The design began as a 63-residue minibinder against an efflux transporter from Bifidobacterium, possibly a single domain of it.

Target: MRKTTMAQVVEFAGQLNVTLQNISEDERTHGLAEAYNRLAQVMDELCIPMREEEVLEPISHEEACETAERLYRQLIEQAKDHTTIRLAQAMNRAWAELTVVEGLDRLARPQSKDE

Starting binder: MSEKSREILEELLEILEENEDDARKVLDILDEKIEEYGDEDPELVKALFKISDEFIEEFRRRR

In silico complex, binder last:
Amino acid sequence: MRKTTMAQVVEFAGQLNVTLQNISEDERTHGLAEAYNRLAQVMDELCIPMREEEVLEPISHEEACETAERLYRQLIEQAKDHTTIRLAQAMNRAWAELTVVEGLDRLARPQSKDE
Amino acid sequence: MSEKSREILEELLEILEENEDDARKVLDILDEKIEEYGDEDPELVKALFKISDEFIEEFRRRR
């Protein structure tokens, strides 16, 4: 697996984590939280270091969807064994949950305090 | 593709049609099959990922 693909997966996982912390945790976001937990579990089993204590900003829903799709396609292209297949599968699920959550984002649109 | 793999795929497609309104259930079923056959049948696993991609893209296109 390419180091650049792995570095981007680590950064994206961190951005998802920060984003989930900024969203009210309820039944609407449960699927995405589960997808993140699965991704983090696979990364831990593969000894891929998580980026913690870094200044990571929340990622927009649209950017998250685009990033998850792109990384999934890179991972499936590079998948050659069950280990890399499991990582691709976890990213695919994150992409799917982000696509489903998009409807929820339209209902819970964030608002700036200034207009 | 083997005859066994084709039968598995046909049965799966029937199940997915029965549950097409429940995106998370569809994804759970696909994930389970990919894990089950991941080391045994690379062509089946490839087909499963392709089906998953098509469901996600179809849903995205509807918005």

All structures and outcomes here were predicted by computation, with no experiment behind them.

The binder's second and third helices lay against a helical face of the target. From helix 2, D28 and D31 paired with target R93, I34 rested on target Q89, and D39 met target H82. From helix 3, F49 lay against target Y72, I76, I85 and Q89, and I56 against W95, A96 and T99. Between them, binder D53 engaged target Y72, R73 and N92.

## Step 1: G38V

With G38V, the binder was predicted to bind more tightly. The helix 2 glycine had only grazed target I85, whereas valine packed against I85 and H82, probably filling a gap while also favoring the helix. G38V entered the baseline.

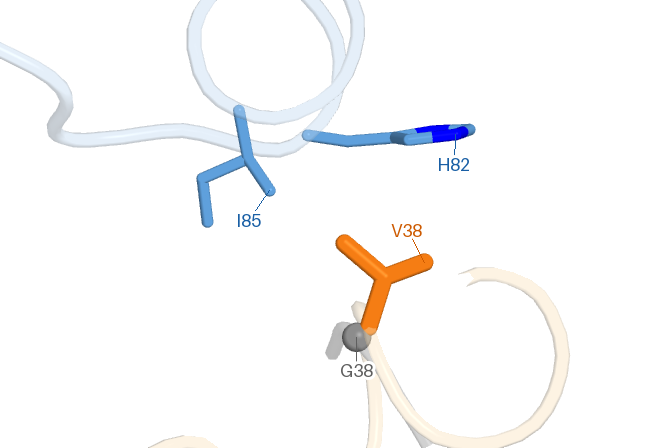
G38V, with the old side chain gray, the new one orange, and target H82 and I85 blue. Dashes in these pictures mark polar contacts in a single prediction; the text follows the consensus of the predictions, so the two can differ.

## Step 2: F59Y

When the binder carried F59Y, its computed affinity held about steady. This helix 3 ring kept target V100 but left T99, suggesting that the T99 contact mattered little here. The baseline kept F59.

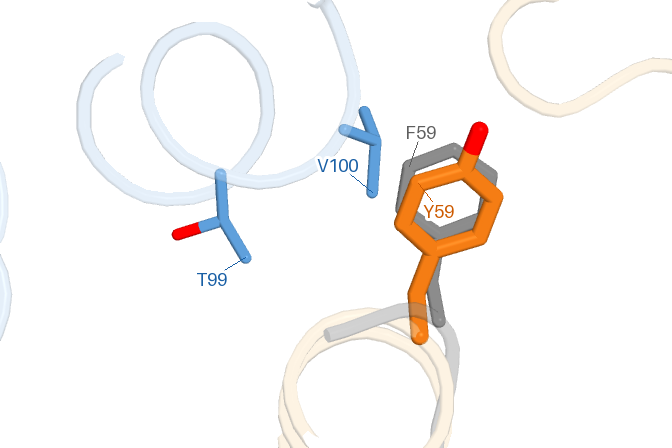
F59Y beside target T99 and V100.

## Step 3: D31N

With D31N in place, the modelled binder fell far below the baseline. The neutral amide on helix 2 kept a backbone hydrogen bond with target Q89 but lost the salt bridges to R38 and R93, so the charge probably mattered. Binder D53 also lost its hydrogen bond to target N92. D31 stayed.

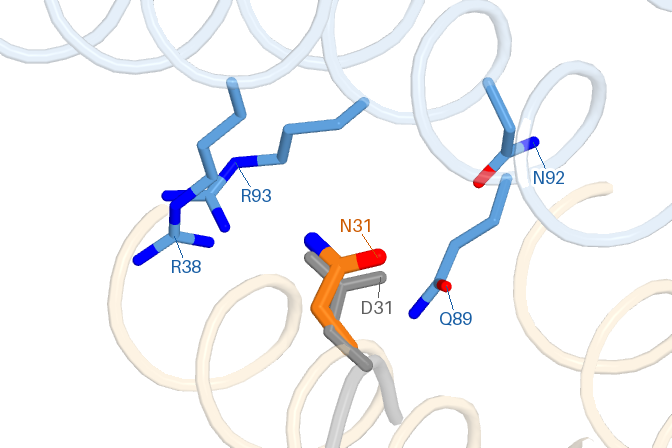
D31N among target R38, Q89, N92 and R93.

## Step 4: D39Q, I56Y, F59Y

Once D39Q, I56Y and F59Y were introduced, predicted binding weakened. Q39 still met target H82, but Y56 traded target W95 and T99 for N92, and Y59 had no lasting contact. Binder E57 also lost its salt bridge to target R73. No single mutation could be blamed, and all were dropped.

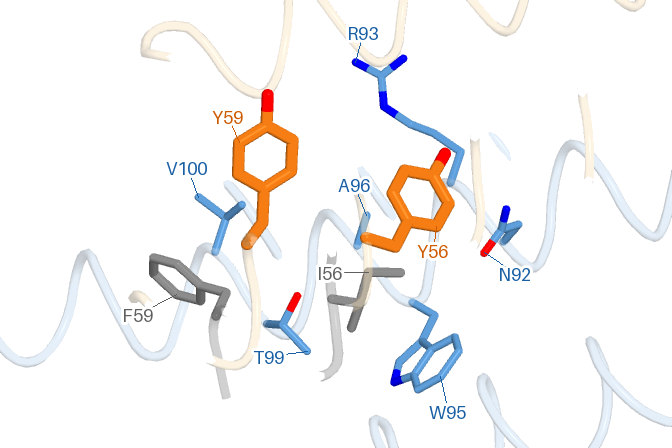
I56Y and F59Y near target N92, W95, A96, T99 and V100.

## Step 5: I56V

I56V reduced computed affinity sharply. Valine still touched target W95, A96 and T99, but one turn along helix 3, D53 lost its hydrogen bonds to target Y72 and N92. The smaller side chain may have changed how the helix sat. I56 stayed.

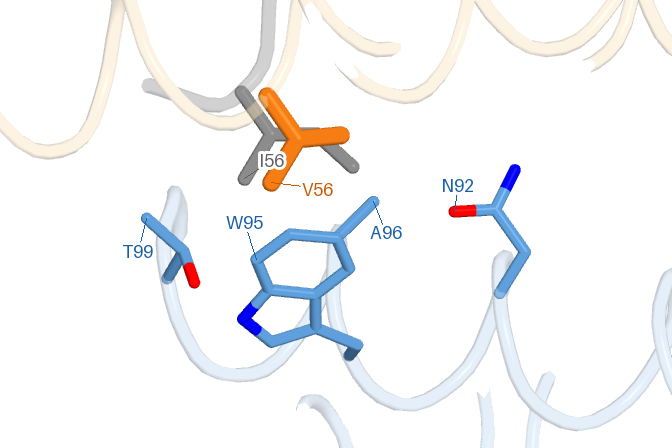
I56V against target N92, W95, A96 and T99.

## Step 6: V45W

With V45W, the binder was predicted to bind about as tightly. Valine on helix 3 had only brushed target I85, while tryptophan covered I76, A79 and I85. The contacts did not explain why the added packing brought no gain. The baseline was unchanged.

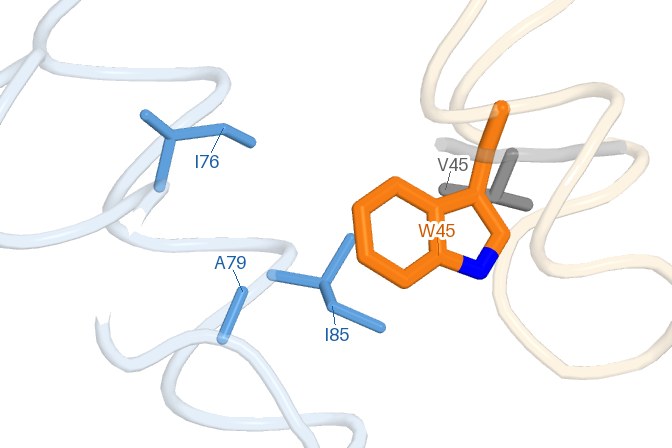
V45W beside target I76, A79 and I85.

## Step 7: D28N, E35D, D53E

When the binder carried D28N, E35D and D53E, its predicted affinity rose. On helix 2, N28 held target R93 by a hydrogen bond instead of a salt bridge, and D35 gained a hydrogen bond to target Q89. On helix 3, the longer E53 kept target Y72 and R73, gave up N92 and reached W95. Their shares of the gain could not be separated, and all three joined the baseline.

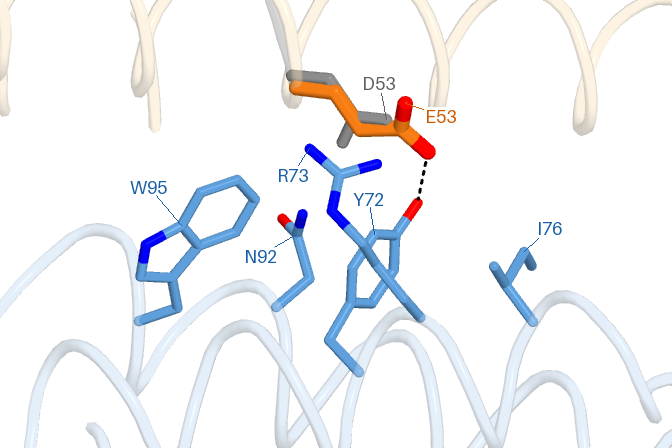
D53E among target Y72, R73, N92 and W95.

## Step 8: D39E

With D39E in place, the modelled binder underperformed the baseline. Aspartate on helix 2 had packed against target H82 and hydrogen-bonded to it. Glutamate kept the charge but hardly met that ring. The mutation was dropped.

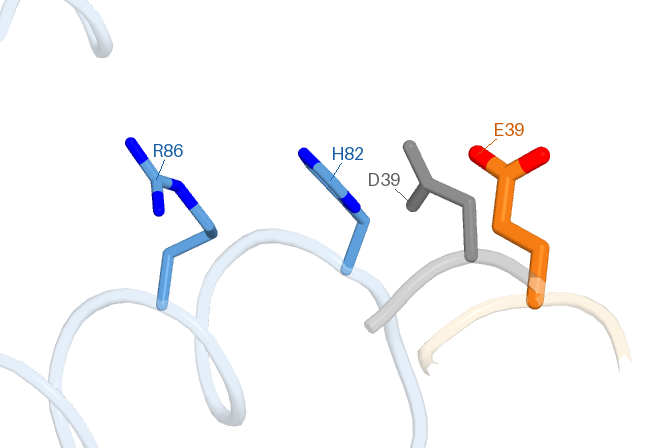
D39E near target H82 and R86.

## Step 9: R24Q, E53D, R63N

Once R24Q, E53D and R63N were introduced, predicted binding became much weaker. Q24 replaced a salt bridge to target E97 with hydrogen bonds to R93 and E97. D53 regained target N92 but lost R73 and W95, and the binder's terminal residue lost its faint contacts. The missing salt bridges were a plausible cause, though no mutation was isolated. None was kept.

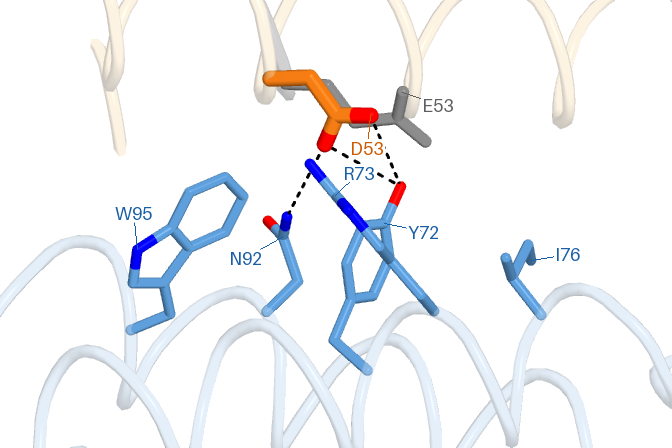
E53D among target Y72, R73, N92 and W95.

## Step 10: D39T

D39T lowered computed affinity. Like glutamate, threonine gave up the hydrogen bond and close packing with target H82, and its branched side chain may also have suited the helix poorly. D39 stayed.

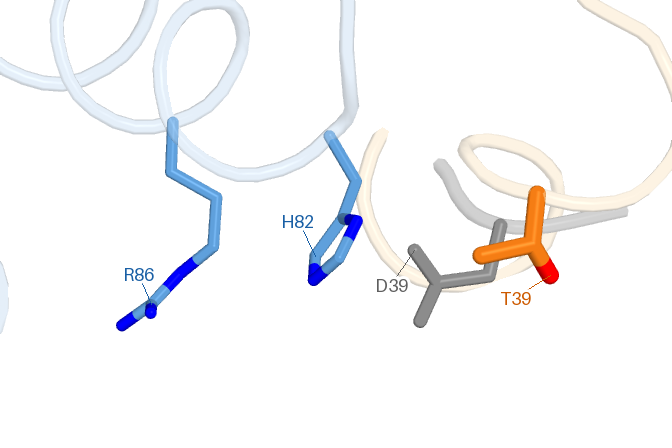
D39T near target H82 and R86.

## Step 11: I34H

With I34H, the binder was predicted to bind less tightly. Histidine still lay against target Q89, but binder D31 lost its backbone hydrogen bond there, and D39 its packing with target H82. The polar ring may have unsettled helix 2, and it was not kept.

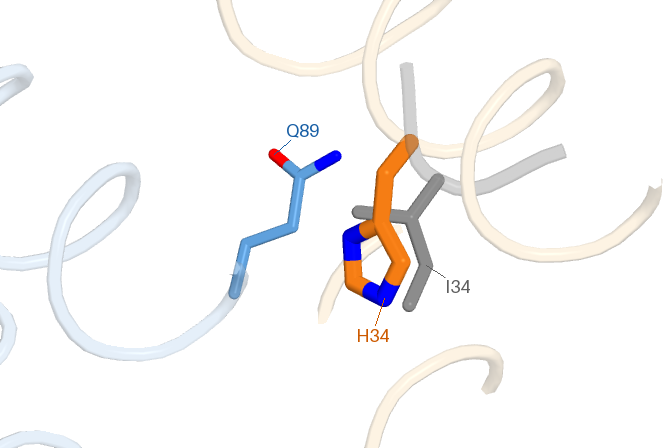
I34H against target Q89.

## Step 12: I56H

When the binder carried I56H, its predicted affinity fell steeply. Histidine kept target W95 and A96 but lost T99, and the salt bridges from binder E57 and R60 to target R73 and E69 disappeared. A flat, polar ring probably fitted this largely nonpolar patch badly. The baseline kept I56.

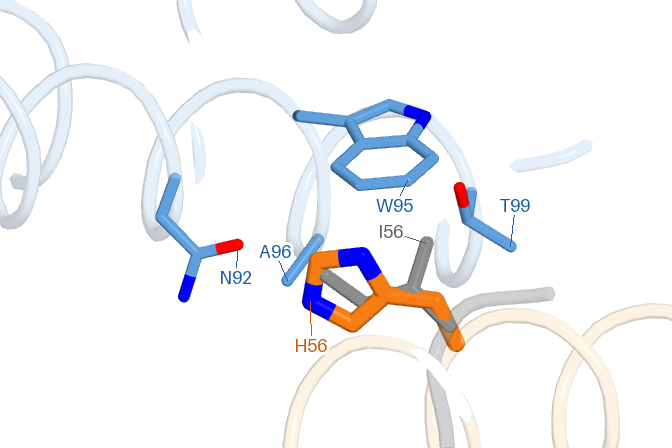
I56H against target N92, W95, A96 and T99.

## Step 13: I34L, D35Y, R62Q

With I34L, D35Y and R62Q in place, the modelled binder fell short of the baseline. L34 still packed against target Q89, but Y35 lost the aspartate's hydrogen bond to it. Binder position 62 had no stable target contact either way. The lost bond was a possible cause, untested alone, and the set was dropped.

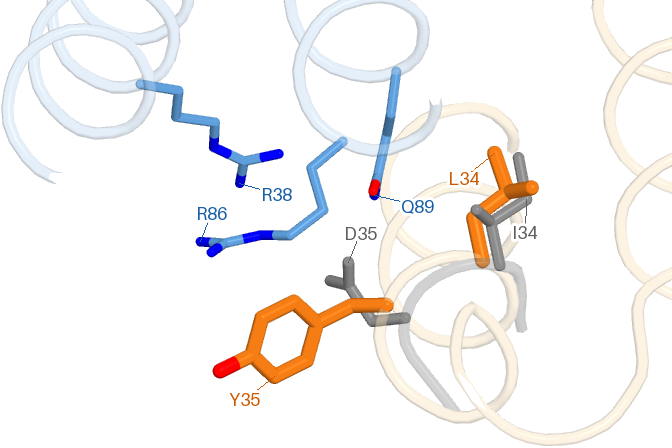
D35Y and I34L near target R38, R86 and Q89.

## Step 14: E57Y

Once E57Y was introduced, the design became a weaker binder in the prediction. Tyrosine on helix 3 removed a like-charge pairing with target E69 and hydrogen-bonded to E69 and R73. Losing the salt bridge to R73 apparently outweighed those gains. E57 stayed.

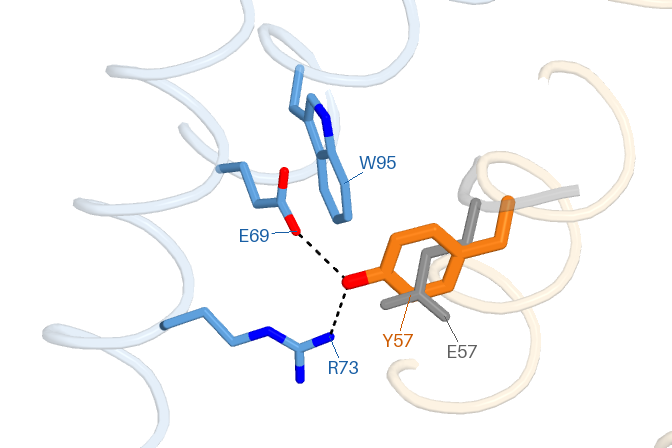
E57Y among target E69, R73 and W95.

## Step 15: E53K

E53K cut computed affinity severely. Lysine still lay against target Y72 and W95, but it lost the Y72 hydrogen bond and set a positive charge beside R73. Turning attraction into repulsion likely explained the drop. The baseline kept E53.

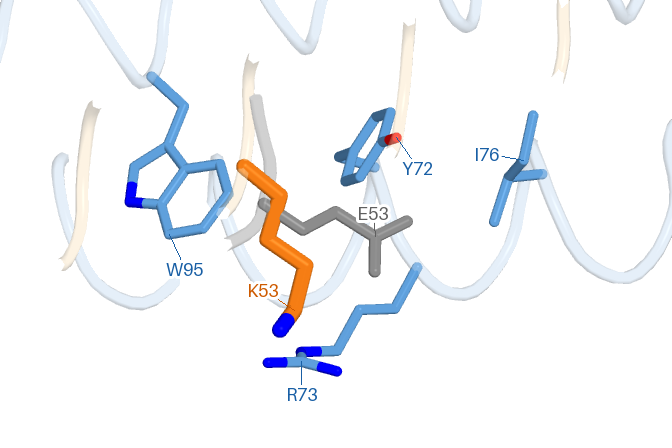
E53K among target Y72, R73, I76 and W95.

## Step 16: D31E

With D31E, the binder was predicted to bind less tightly. Glutamate kept the links to target Q89 and R93 and added a salt bridge to R38, while binder D39 lost its packing with target H82. These contacts did not clearly explain the decline. D31 stayed.

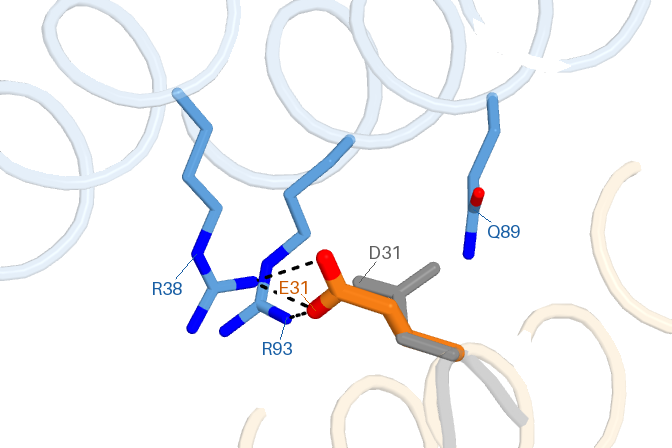
D31E among target R38, Q89 and R93.

## Step 17: D39S

When the binder carried D39S, its computed affinity was about the same. Serine gave up close contact with target H82 just as glutamate and threonine had, so that loss alone could not explain their results. Its small size may have been easier to accommodate. The baseline kept D39.

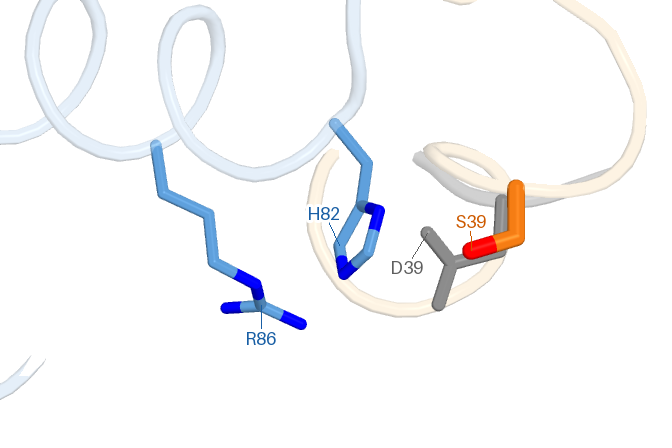
D39S near target H82 and R86.

## Step 18: L27F

With L27F in place, the modelled binder outperformed the baseline. Phenylalanine on helix 2 met target R93 and A96, as leucine had. With no new partner to explain the gain, one inference was that the broader ring covered them more fully. L27F was kept.

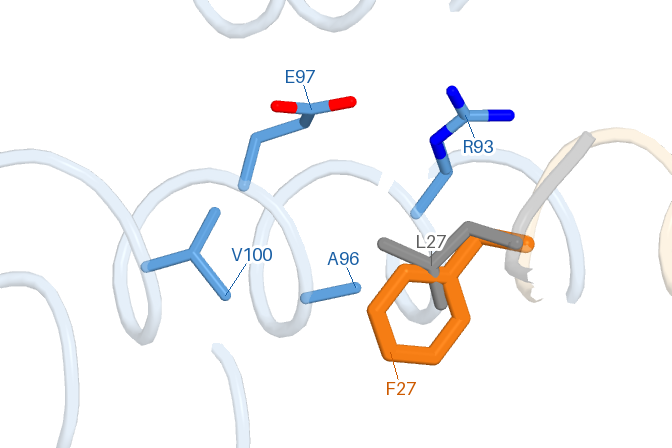
L27F near target R93, A96, E97 and V100.

## The resulting design

The best design carried L27F, D28N, E35D, G38V and D53E. It was predicted to bind far better than the start, with a confidently modelled interface.

Final binder: MSEKSREILEELLEILEENEDDARKVFNILDEKIDEYVDEDPELVKALFKISEEFIEEFRRRR

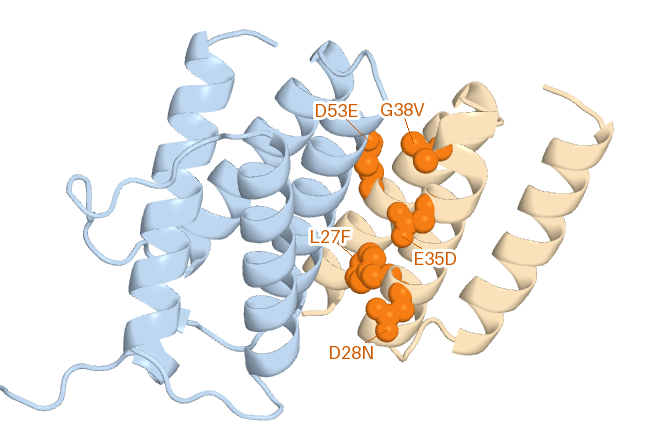
The final complex, with the target pale blue, the binder pale orange and the changed side chains as orange spheres.

## What the target wanted

Along binder helix 2, the predictions favored nonpolar side chains: phenylalanine at 27 over target R93 and A96, isoleucine at 34 on Q89, and valine at 38 on I85. Position 31, facing target R38 and R93, preferred aspartate to a longer acid and especially to a neutral amide. N28 and D35 hydrogen-bonded to target R93 and Q89, though they were favored only as a set with E53. Binder position 39 accepted aspartate or serine, while glutamate and threonine did worse.

Along helix 3, they favored acids at 53 and 57 facing target R73, and isoleucine at 56 over target W95, A96 and T99. Binder F49, S52 and R60 also sat in the interface but were never varied. The clearest things to avoid were neutralizing position 31, making 53 positive, and putting valine or histidine at 56. Extra contacts alone, as with tryptophan at 45, did not guarantee better predicted binding.